Target, a nucleotidyltransferase family protein: MNAVIRTFRELQAQGVIRAFALGGASALVFYTEPVLTYDLDFFIILDAPPDKPVSLQPIYEHFTRHGYSISGEQVLVGDAPVQVLVAYNPLVEEAVQNAIELPFNGETVPVLTPEYLLAIALQTNRHKDRERVRLLWQQASLDEAKLVDILTRHELLERWNHLKSQM

Starting nanobody binder, numbered sequentially along the chain: QVQLQESGGGLVQAGGSLRLSCAASGSTSGIFIMGWYRQAPGKQRELLASITWNGRTYYADSVKDRFTISRDNAKNTVYLQINSLKPEDTAVYYCNSVVRPSPDSYATYWGQGTQVTVSS

Predicted complex (target, then binder):
């Protein structure tokens, strides 16, 4: 994992990506009890003009030059697939921009904060995402003012009210 | 219930400044967030700035170098200082409040708005 993080930092230093952060189920390990997952989800913001087509090919080529294999849209790191996900909406982009550096194996990794992990899971609203919301609400140290501000600005406050009424 | 009353709008020349006020009344002890939005004719309402009860602020990128939100908790009032005004800032400006009336829910309230008109 540390070599993957360094490869993303190289891409950022070269201006290929503006920012990156660990998200998804594997990011929950920093805030809650472990959940079963084997995928690593890295969200990125591309450093590209808004009027240009978006391609991940330069990113995959950079990983290939470091000796990693590409399988479909995944980078293989040993047996663990790493997914590279472009921030696909304003909430995810904001989440990556506000990621925090957390200790990992003698270095740091940018990780989505628990408020943004909750908001993204609430937005996606699959069964497993609602389980992640419940876990974050029960176990993570959440800044309620920050959470409610995020949910309000991204039109998720009514969905949050509804889910909370069921817990 | 919370009632919101905006004031301070008006006609101003480009490059000028205004200070908008939003006074909250009613059941104000549950106010969690106060915010400012605007809506130009034919456009959707957009969030400009917000401030939480503990002082955390948010600014939209389009205004973050020109607008400042602040509050006076003793008066239950929030302010929006709007500087370096441009004709494209012409809109009705609305105050909004997010209130936590119970541990399990949040409610939102809107003011009636104040007109800001920027002449070139």
């Amino acid at each position: 994992m540390n070599a993957v993080i360094r490869t993303f930092r190289e891409l950022q230093a070269q201006g290929v990506i503006r920012a990156f952060a660990l998200g998804g189920a594997s990011a929950l390990v920093f805030y809650t009890e472990p959940v079963l997952t084997y995928d690593l989800d890295f969200f990125i913001i591309l450093d590209a003009p808004p009027d240009k087509p978006v391609s991940l090919q330069p990113i995959y080529e950079h990983f290939t030059r470091h000796g990693y294999s590409i399988s479909g849209e995944q980078v293989l790191v040993g047996d663990a697939p790493v997914q590279v996900l472009v921030a696909y909406n304003p909430l995810v982009e904001e989440a990556v921009q506000n990621a925090i550096e957390l200790p990992f194996n003698g270095e740091t990794v940018p990780v989505l904060t628990p408020e943004y992990l909750l908001a993204i899971a609430l937005q996606t609203n699959r069964h497993k995402d609602r389980e992640r919301v419940r876990l974050l609400w029960q176990q993570a140290s959440l800044d309620e003012a920050k959470l409610v501000d995020i949910l309000t600005r991204h039109e998720l406050l009514e969905r949050w009210n509804h889910l909370k009424s069921q817990m | 219930q919370v009632q919101l009353q905006e004031s301070g709008g008006g006609l101003v020349q480009a490059g000028g400044s205004l200070r908008l006020s939003c006074a909250a009344s009613g059941s104000t002890s549950g106010i969690f967030i106060m915010g400012w939005y605007r809506q130009a004719p034919g456009k959707q309402r957009e969030l400009l700035a917000s401030i939480t009860w503990n002082g955390r602020t948010y600014y939209a990128d389009s205004v973050k170098d020109r607008f400042t939100i602040s509050r006076d908790n003793a008066k239950n009032t929030v302010y929006l200082q709007i500087n370096s005004l441009k004709p494209e800032d012409t809109a009705v400006y609305y105050c909004n409040s997010v209130v936590r009336p119970s541990p399990d829910s949040y409610a939102t309230y809107w003011g009636q708005g104040t007109q800001v008109t920027v002449s070139s």

All structures and binding effects described here are computed predictions, not measurements.

## Step 1: F32Y+N54L

Problem: Binder F32 rests against target E144, A145 and V148, while binder N54 grazes A145. What does F32Y+N54L do?

Solution: The variant is predicted to bind more weakly, so the starting nanobody remains the working design. No reliable pose emerges. The added hydroxyl may crowd the target, but either replacement could be responsible.

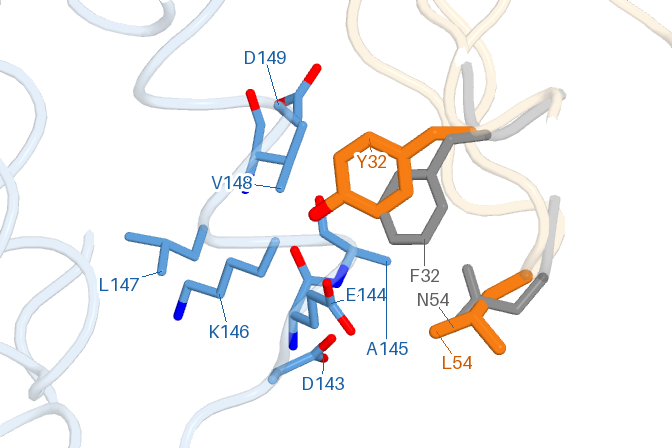
F32Y+N54L is overlaid on the earlier pose near target E144, A145 and V148, with old side chains gray, new ones orange and target residues blue. Only one of the repeated predictions is pictured each time, with dashes for its possible hydrogen bonds; the text counts only contacts that most of the models share.

## Step 2: F32W

Problem: How does F32W alone fare, enlarging the ring that meets target E144, A145 and V148?

Solution: It is predicted to bind more weakly, and F32 stays. Its placement is uncertain, but tryptophan may be too bulky for this patch of helix.

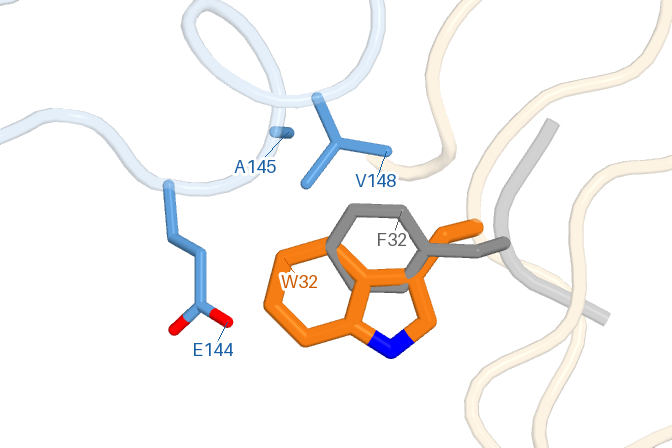
F32W is shown beside target E144, A145 and V148.

## Step 3: T52R

Problem: T52, in the binder's CDR2 loop, lies against target A145. What follows from T52R?

Solution: The nanobody is expected to bind more weakly, so T52 is kept. The new contacts cannot be assigned; a long, charged arginine may fit poorly where a small threonine meets alanine.

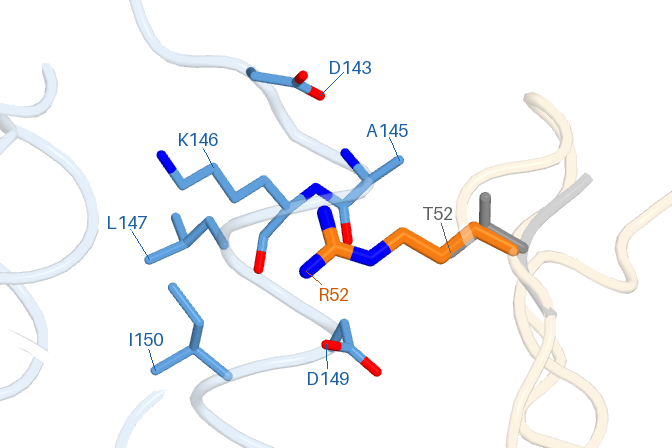
T52R is overlaid on the earlier pose near target A145, K146 and D149.

## Step 4: R56G+Y58H

Problem: In CDR2, R56 leans on target K146 and Y58 on target R153. What is the effect of R56G+Y58H?

Solution: This variant is predicted to bind more tightly and becomes the working design. G56 makes no lasting contact, while H58 still meets R153. Removing a positive charge beside lysine may relieve repulsion, although the histidine could also contribute.

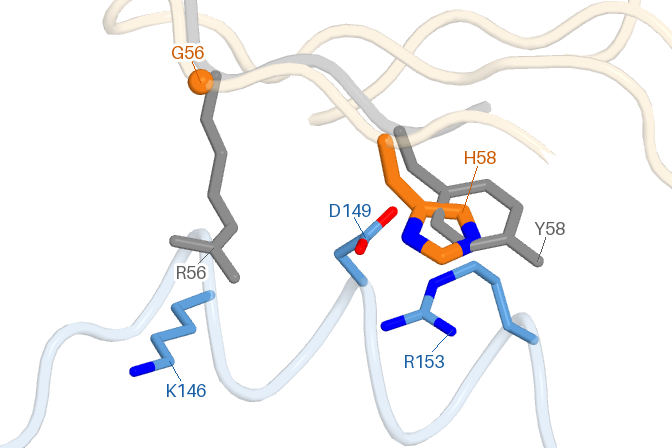
R56G+Y58H is shown with target K146, D149 and R153.

## Step 5: I33T

Problem: I33 in CDR1 touches target V148 and D149. What happens with I33T?

Solution: Predicted to bind more tightly, the variant is carried forward. T33 keeps the D149 contact, and binder V98 now reaches V148. A smaller, polar side chain probably suits the charged aspartate better than isoleucine does.

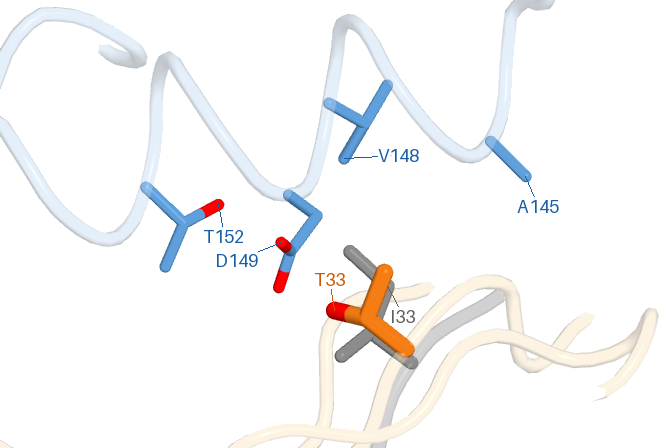
I33T is shown among target A145, V148, D149 and T152.

## Step 6: R100M+Y106W

Problem: In CDR3, R100 forms a salt bridge with target E144 and sits near the like-charged target K164. Binder Y106 hydrogen-bonds to E144, lies against target V148, L157 and W160, and makes a backbone hydrogen bond with target N161. What does R100M+Y106W do?

Solution: The result is predicted to bind far more weakly and is set aside. It has no dependable pose. Methionine cannot form the salt bridge and tryptophan lacks tyrosine's hydroxyl, so both links to E144 may suffer.

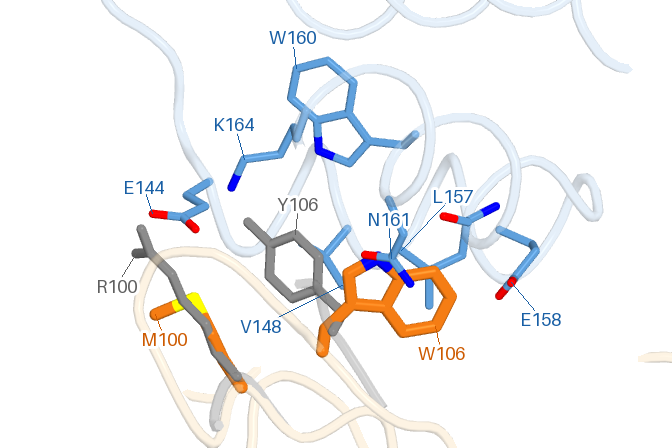
R100M+Y106W is overlaid on the earlier pose near target E144, W160 and K164.

## Step 7: N54P+S105E

Problem: Binder N54 brushes target D143 and A145, and binder S105 brushes target N161 and K164. How does N54P+S105E compare?

Solution: It is modelled as binding more weakly, and neither replacement is kept. P54 settles against A145, while E105 only skims N161. These contacts do not explain the loss.

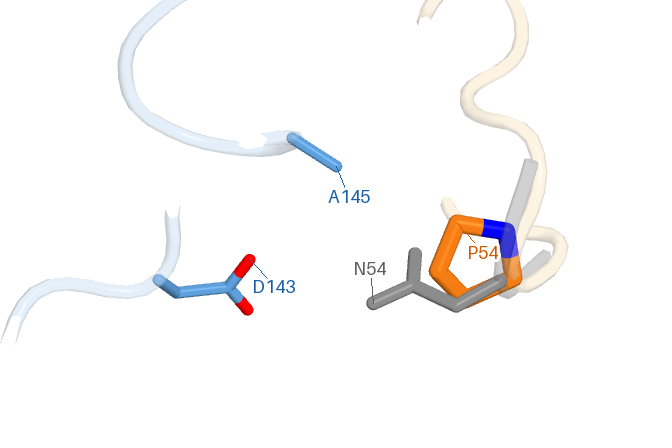
N54P is shown beside target D143 and A145.

## Step 8: S50E+N54D

Problem: In CDR2, S50 hydrogen-bonds to target D149, and N54 lightly touches target D143 and A145. What comes of S50E+N54D?

Solution: The pair is dropped, as the variant is predicted to bind far more weakly. Its position is unresolved, but placing carboxylates near the target's aspartates plausibly causes repulsion.

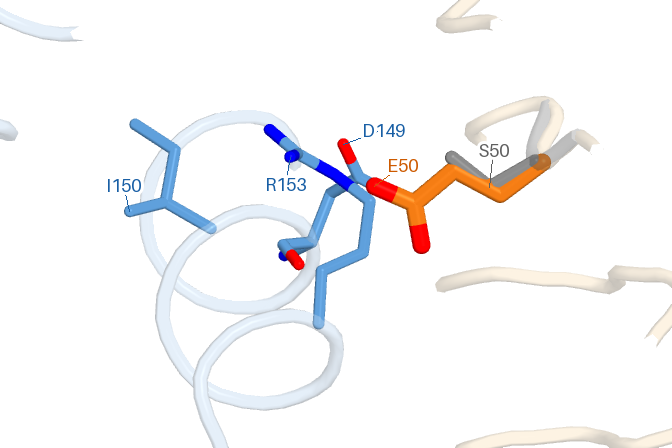
S50E is overlaid on the earlier pose near target D149, I150 and R153.

## Step 9: V98I+R100P

Problem: Binder V98 nestles against target V148, T152 and L157, while binder R100 pairs with target E144. What does V98I+R100P change?

Solution: The variant is expected to bind much more weakly, leaving the working design unchanged. No trustworthy pose is found. Proline removes the charge and may distort CDR3; isoleucine's share is unknown.

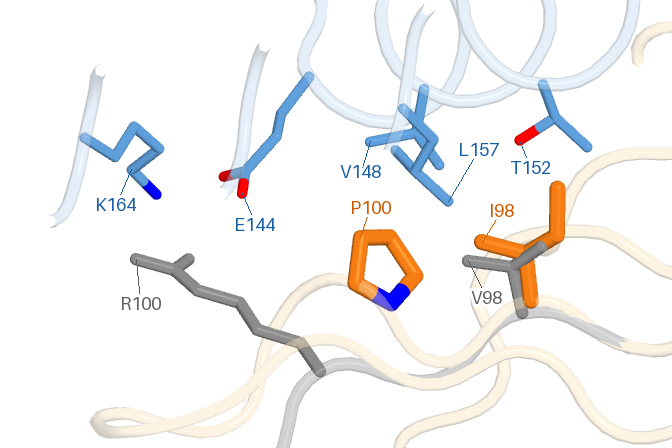
V98I+R100P is overlaid on the earlier pose near target E144, V148 and L157.

## Step 10: Y106L

Problem: Binder Y106 spans target V148, L157 and W160 and hydrogen-bonds to target E144 and N161. How does Y106L fare?

Solution: It is predicted to bind far more weakly, so Y106 stays. The new contacts are uncertain. Leucine is hydrophobic too, which suggests that the site needs tyrosine's ring, its hydroxyl or both.

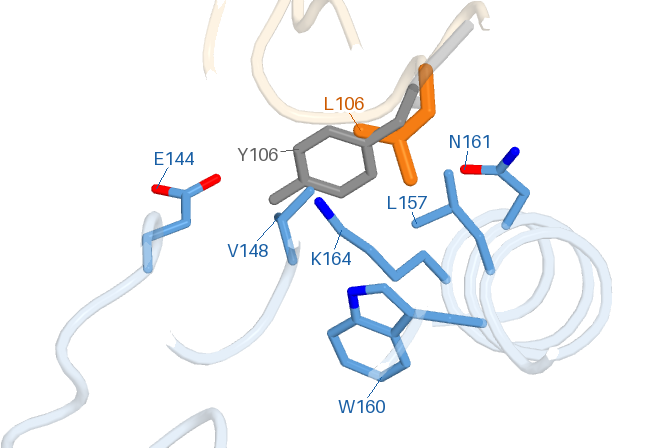
Y106L is overlaid on the earlier pose near target E144, L157 and W160.

## Step 11: F32L+S105R

Problem: Binder F32 contacts target E144, A145 and V148, while binder S105 just reaches target N161 and K164. What about F32L+S105R?

Solution: The nanobody is predicted to bind more tightly, and both replacements enter the working design. L32 keeps E144 and V148, R105 grazes target E158 and N161, and binder N54 gains a hydrogen bond to target D143. Leucine may let the loops seat better, or arginine may complement nearby acids; this step cannot separate the two.

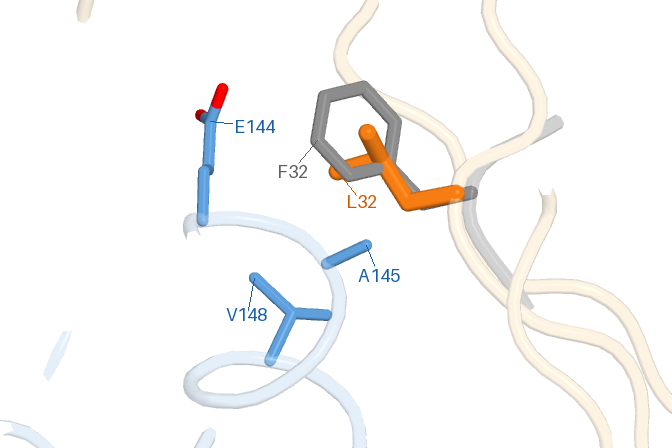
F32L is shown beside target E144, A145 and V148.

## Step 12: D104V+Y106L

Problem: Binder D104 skims target N161 and K164, while binder Y106 engages target E144, V148, L157, W160 and N161. What does D104V+Y106L do?

Solution: Computed to bind far more weakly, it is discarded. The pose is unreliable. Losing tyrosine could suffice, as step 10 suggests, so little can be concluded about valine.

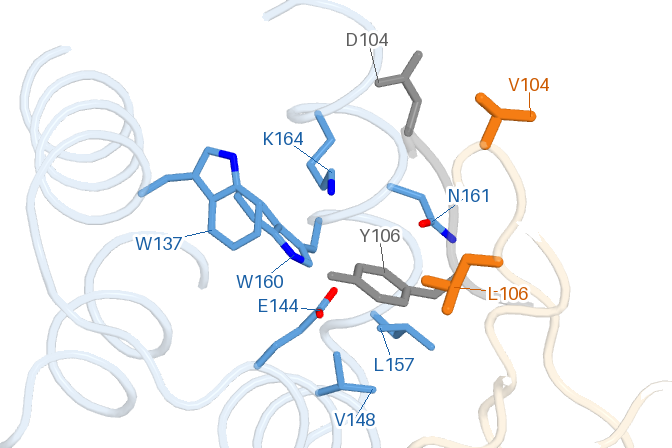
D104V+Y106L is overlaid on the earlier pose near target W160, N161 and K164.

## Step 13: S50W+P103W

Problem: Binder S50 hydrogen-bonds to target D149, and binder P103 has a backbone hydrogen bond with target K164. What follows from S50W+P103W?

Solution: The variant is predicted to bind much more weakly and is not retained. It finds no clear placement. Tryptophan may crowd the serine's site, and losing proline may loosen CDR3.

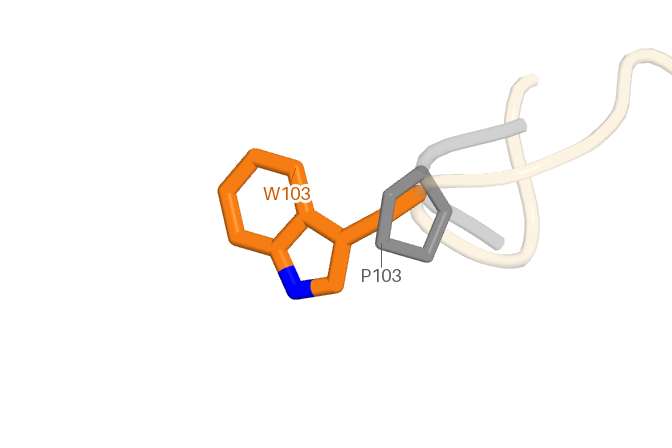
P103W is overlaid on the earlier pose, with no target residue close enough to draw.

## Step 14: R100P

Problem: Binder R100 lies against target E144 in a salt bridge, with target K164 nearby. What does R100P do alone?

Solution: The nanobody is expected to bind far more weakly, so R100 remains. The pose shifts, and P100 meets target Y88 instead. The salt bridge probably helps position the binder, though proline's backbone constraint may also matter.

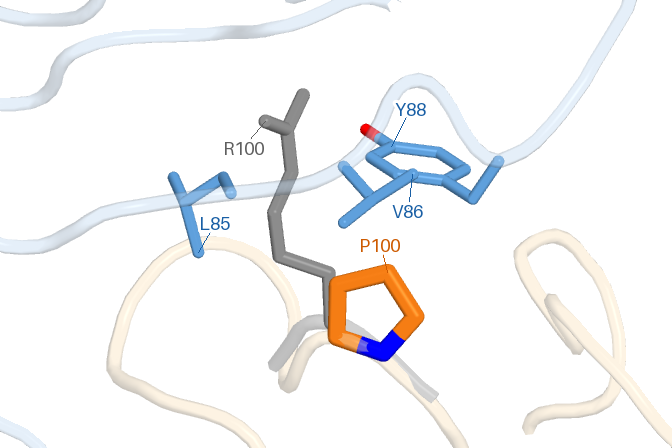
R100P is shown near target L85, V86 and Y88, with the old binder overlaid on the new pose.

## Step 15: N96H

Problem: N96, at the base of CDR3, makes only glancing contact with target T152. How does N96H compare?

Solution: It is predicted to bind about as tightly, and the working design keeps N96. H96 also just reaches T152, suggesting that neither side chain contributes much.

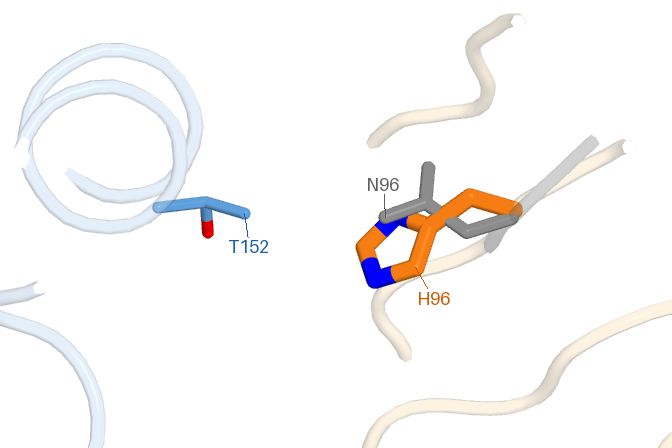
N96H is shown beside target T152.

## Step 16: L32H+N54D

Problem: Binder L32 rests on target E144 and V148, and binder N54 hydrogen-bonds to target D143. What happens with L32H+N54D?

Solution: The variant is predicted to bind far more weakly and is dropped. H32 retains E144 but loses V148, while D54 trades the hydrogen bond for a negative charge beside D143. Lost hydrophobic contact and repulsion could both contribute.

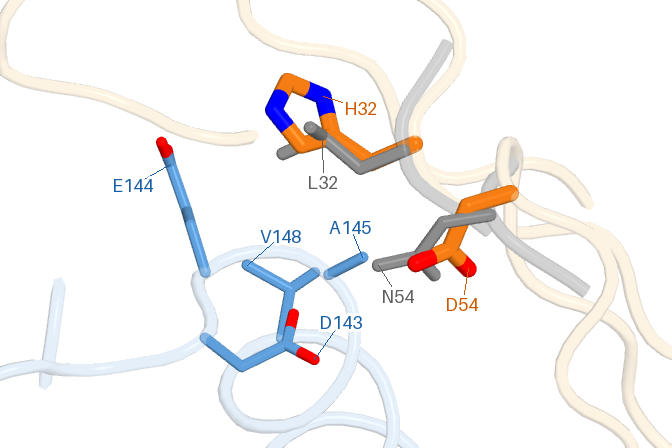
L32H+N54D is shown with target D143, E144, A145 and V148.

## What the predictions favor

The best design comes from step 11. It carries F32L+I33T+R56G+Y58H+S105R and is predicted to bind far more tightly than the starting nanobody, with a confidently modelled interface.

Final sequence: QVQLQESGGGLVQAGGSLRLSCAASGSTSGILTMGWYRQAPGKQRELLASITWNGGTHYADSVKDRFTISRDNAKNTVYLQINSLKPEDTAVYYCNSVVRPSPDRYATYWGQGTQVTVSS

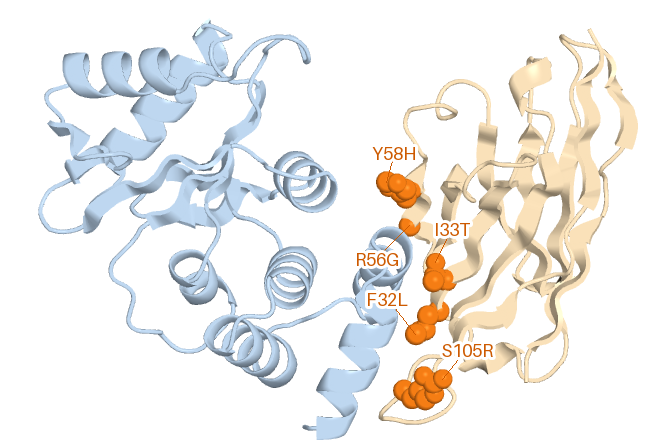
The whole final complex shows the target in pale blue and the binder in pale orange, with side chains that differ from the start as orange spheres.

On this mostly helical site, the predictions favor a CDR3 that grips target E144 with arginine at 100 and tyrosine at 106. That tyrosine and binder V98 together cover the hydrophobic target residues V148, L157 and W160, while the backbone of binder P103 bonds to target K164.

Around the target's aspartates, they favor small, neutral hydrogen-bonding side chains: binder T33 and S50 bond to D149, and binder N54 to D143. Elsewhere on the binder, a compact T52 meets target A145, L32 covers V148, and H58 hydrogen-bonds to target R153. Support for L32, G56, H58 and R105 comes only from paired replacements.

The predictions disfavor tryptophan at binder position 32, arginine at 52, proline at 100 and leucine at 106. Paired replacements also suggest avoiding acids at 50 and 54 and a positive charge at 56, each of which would face a like charge on the target.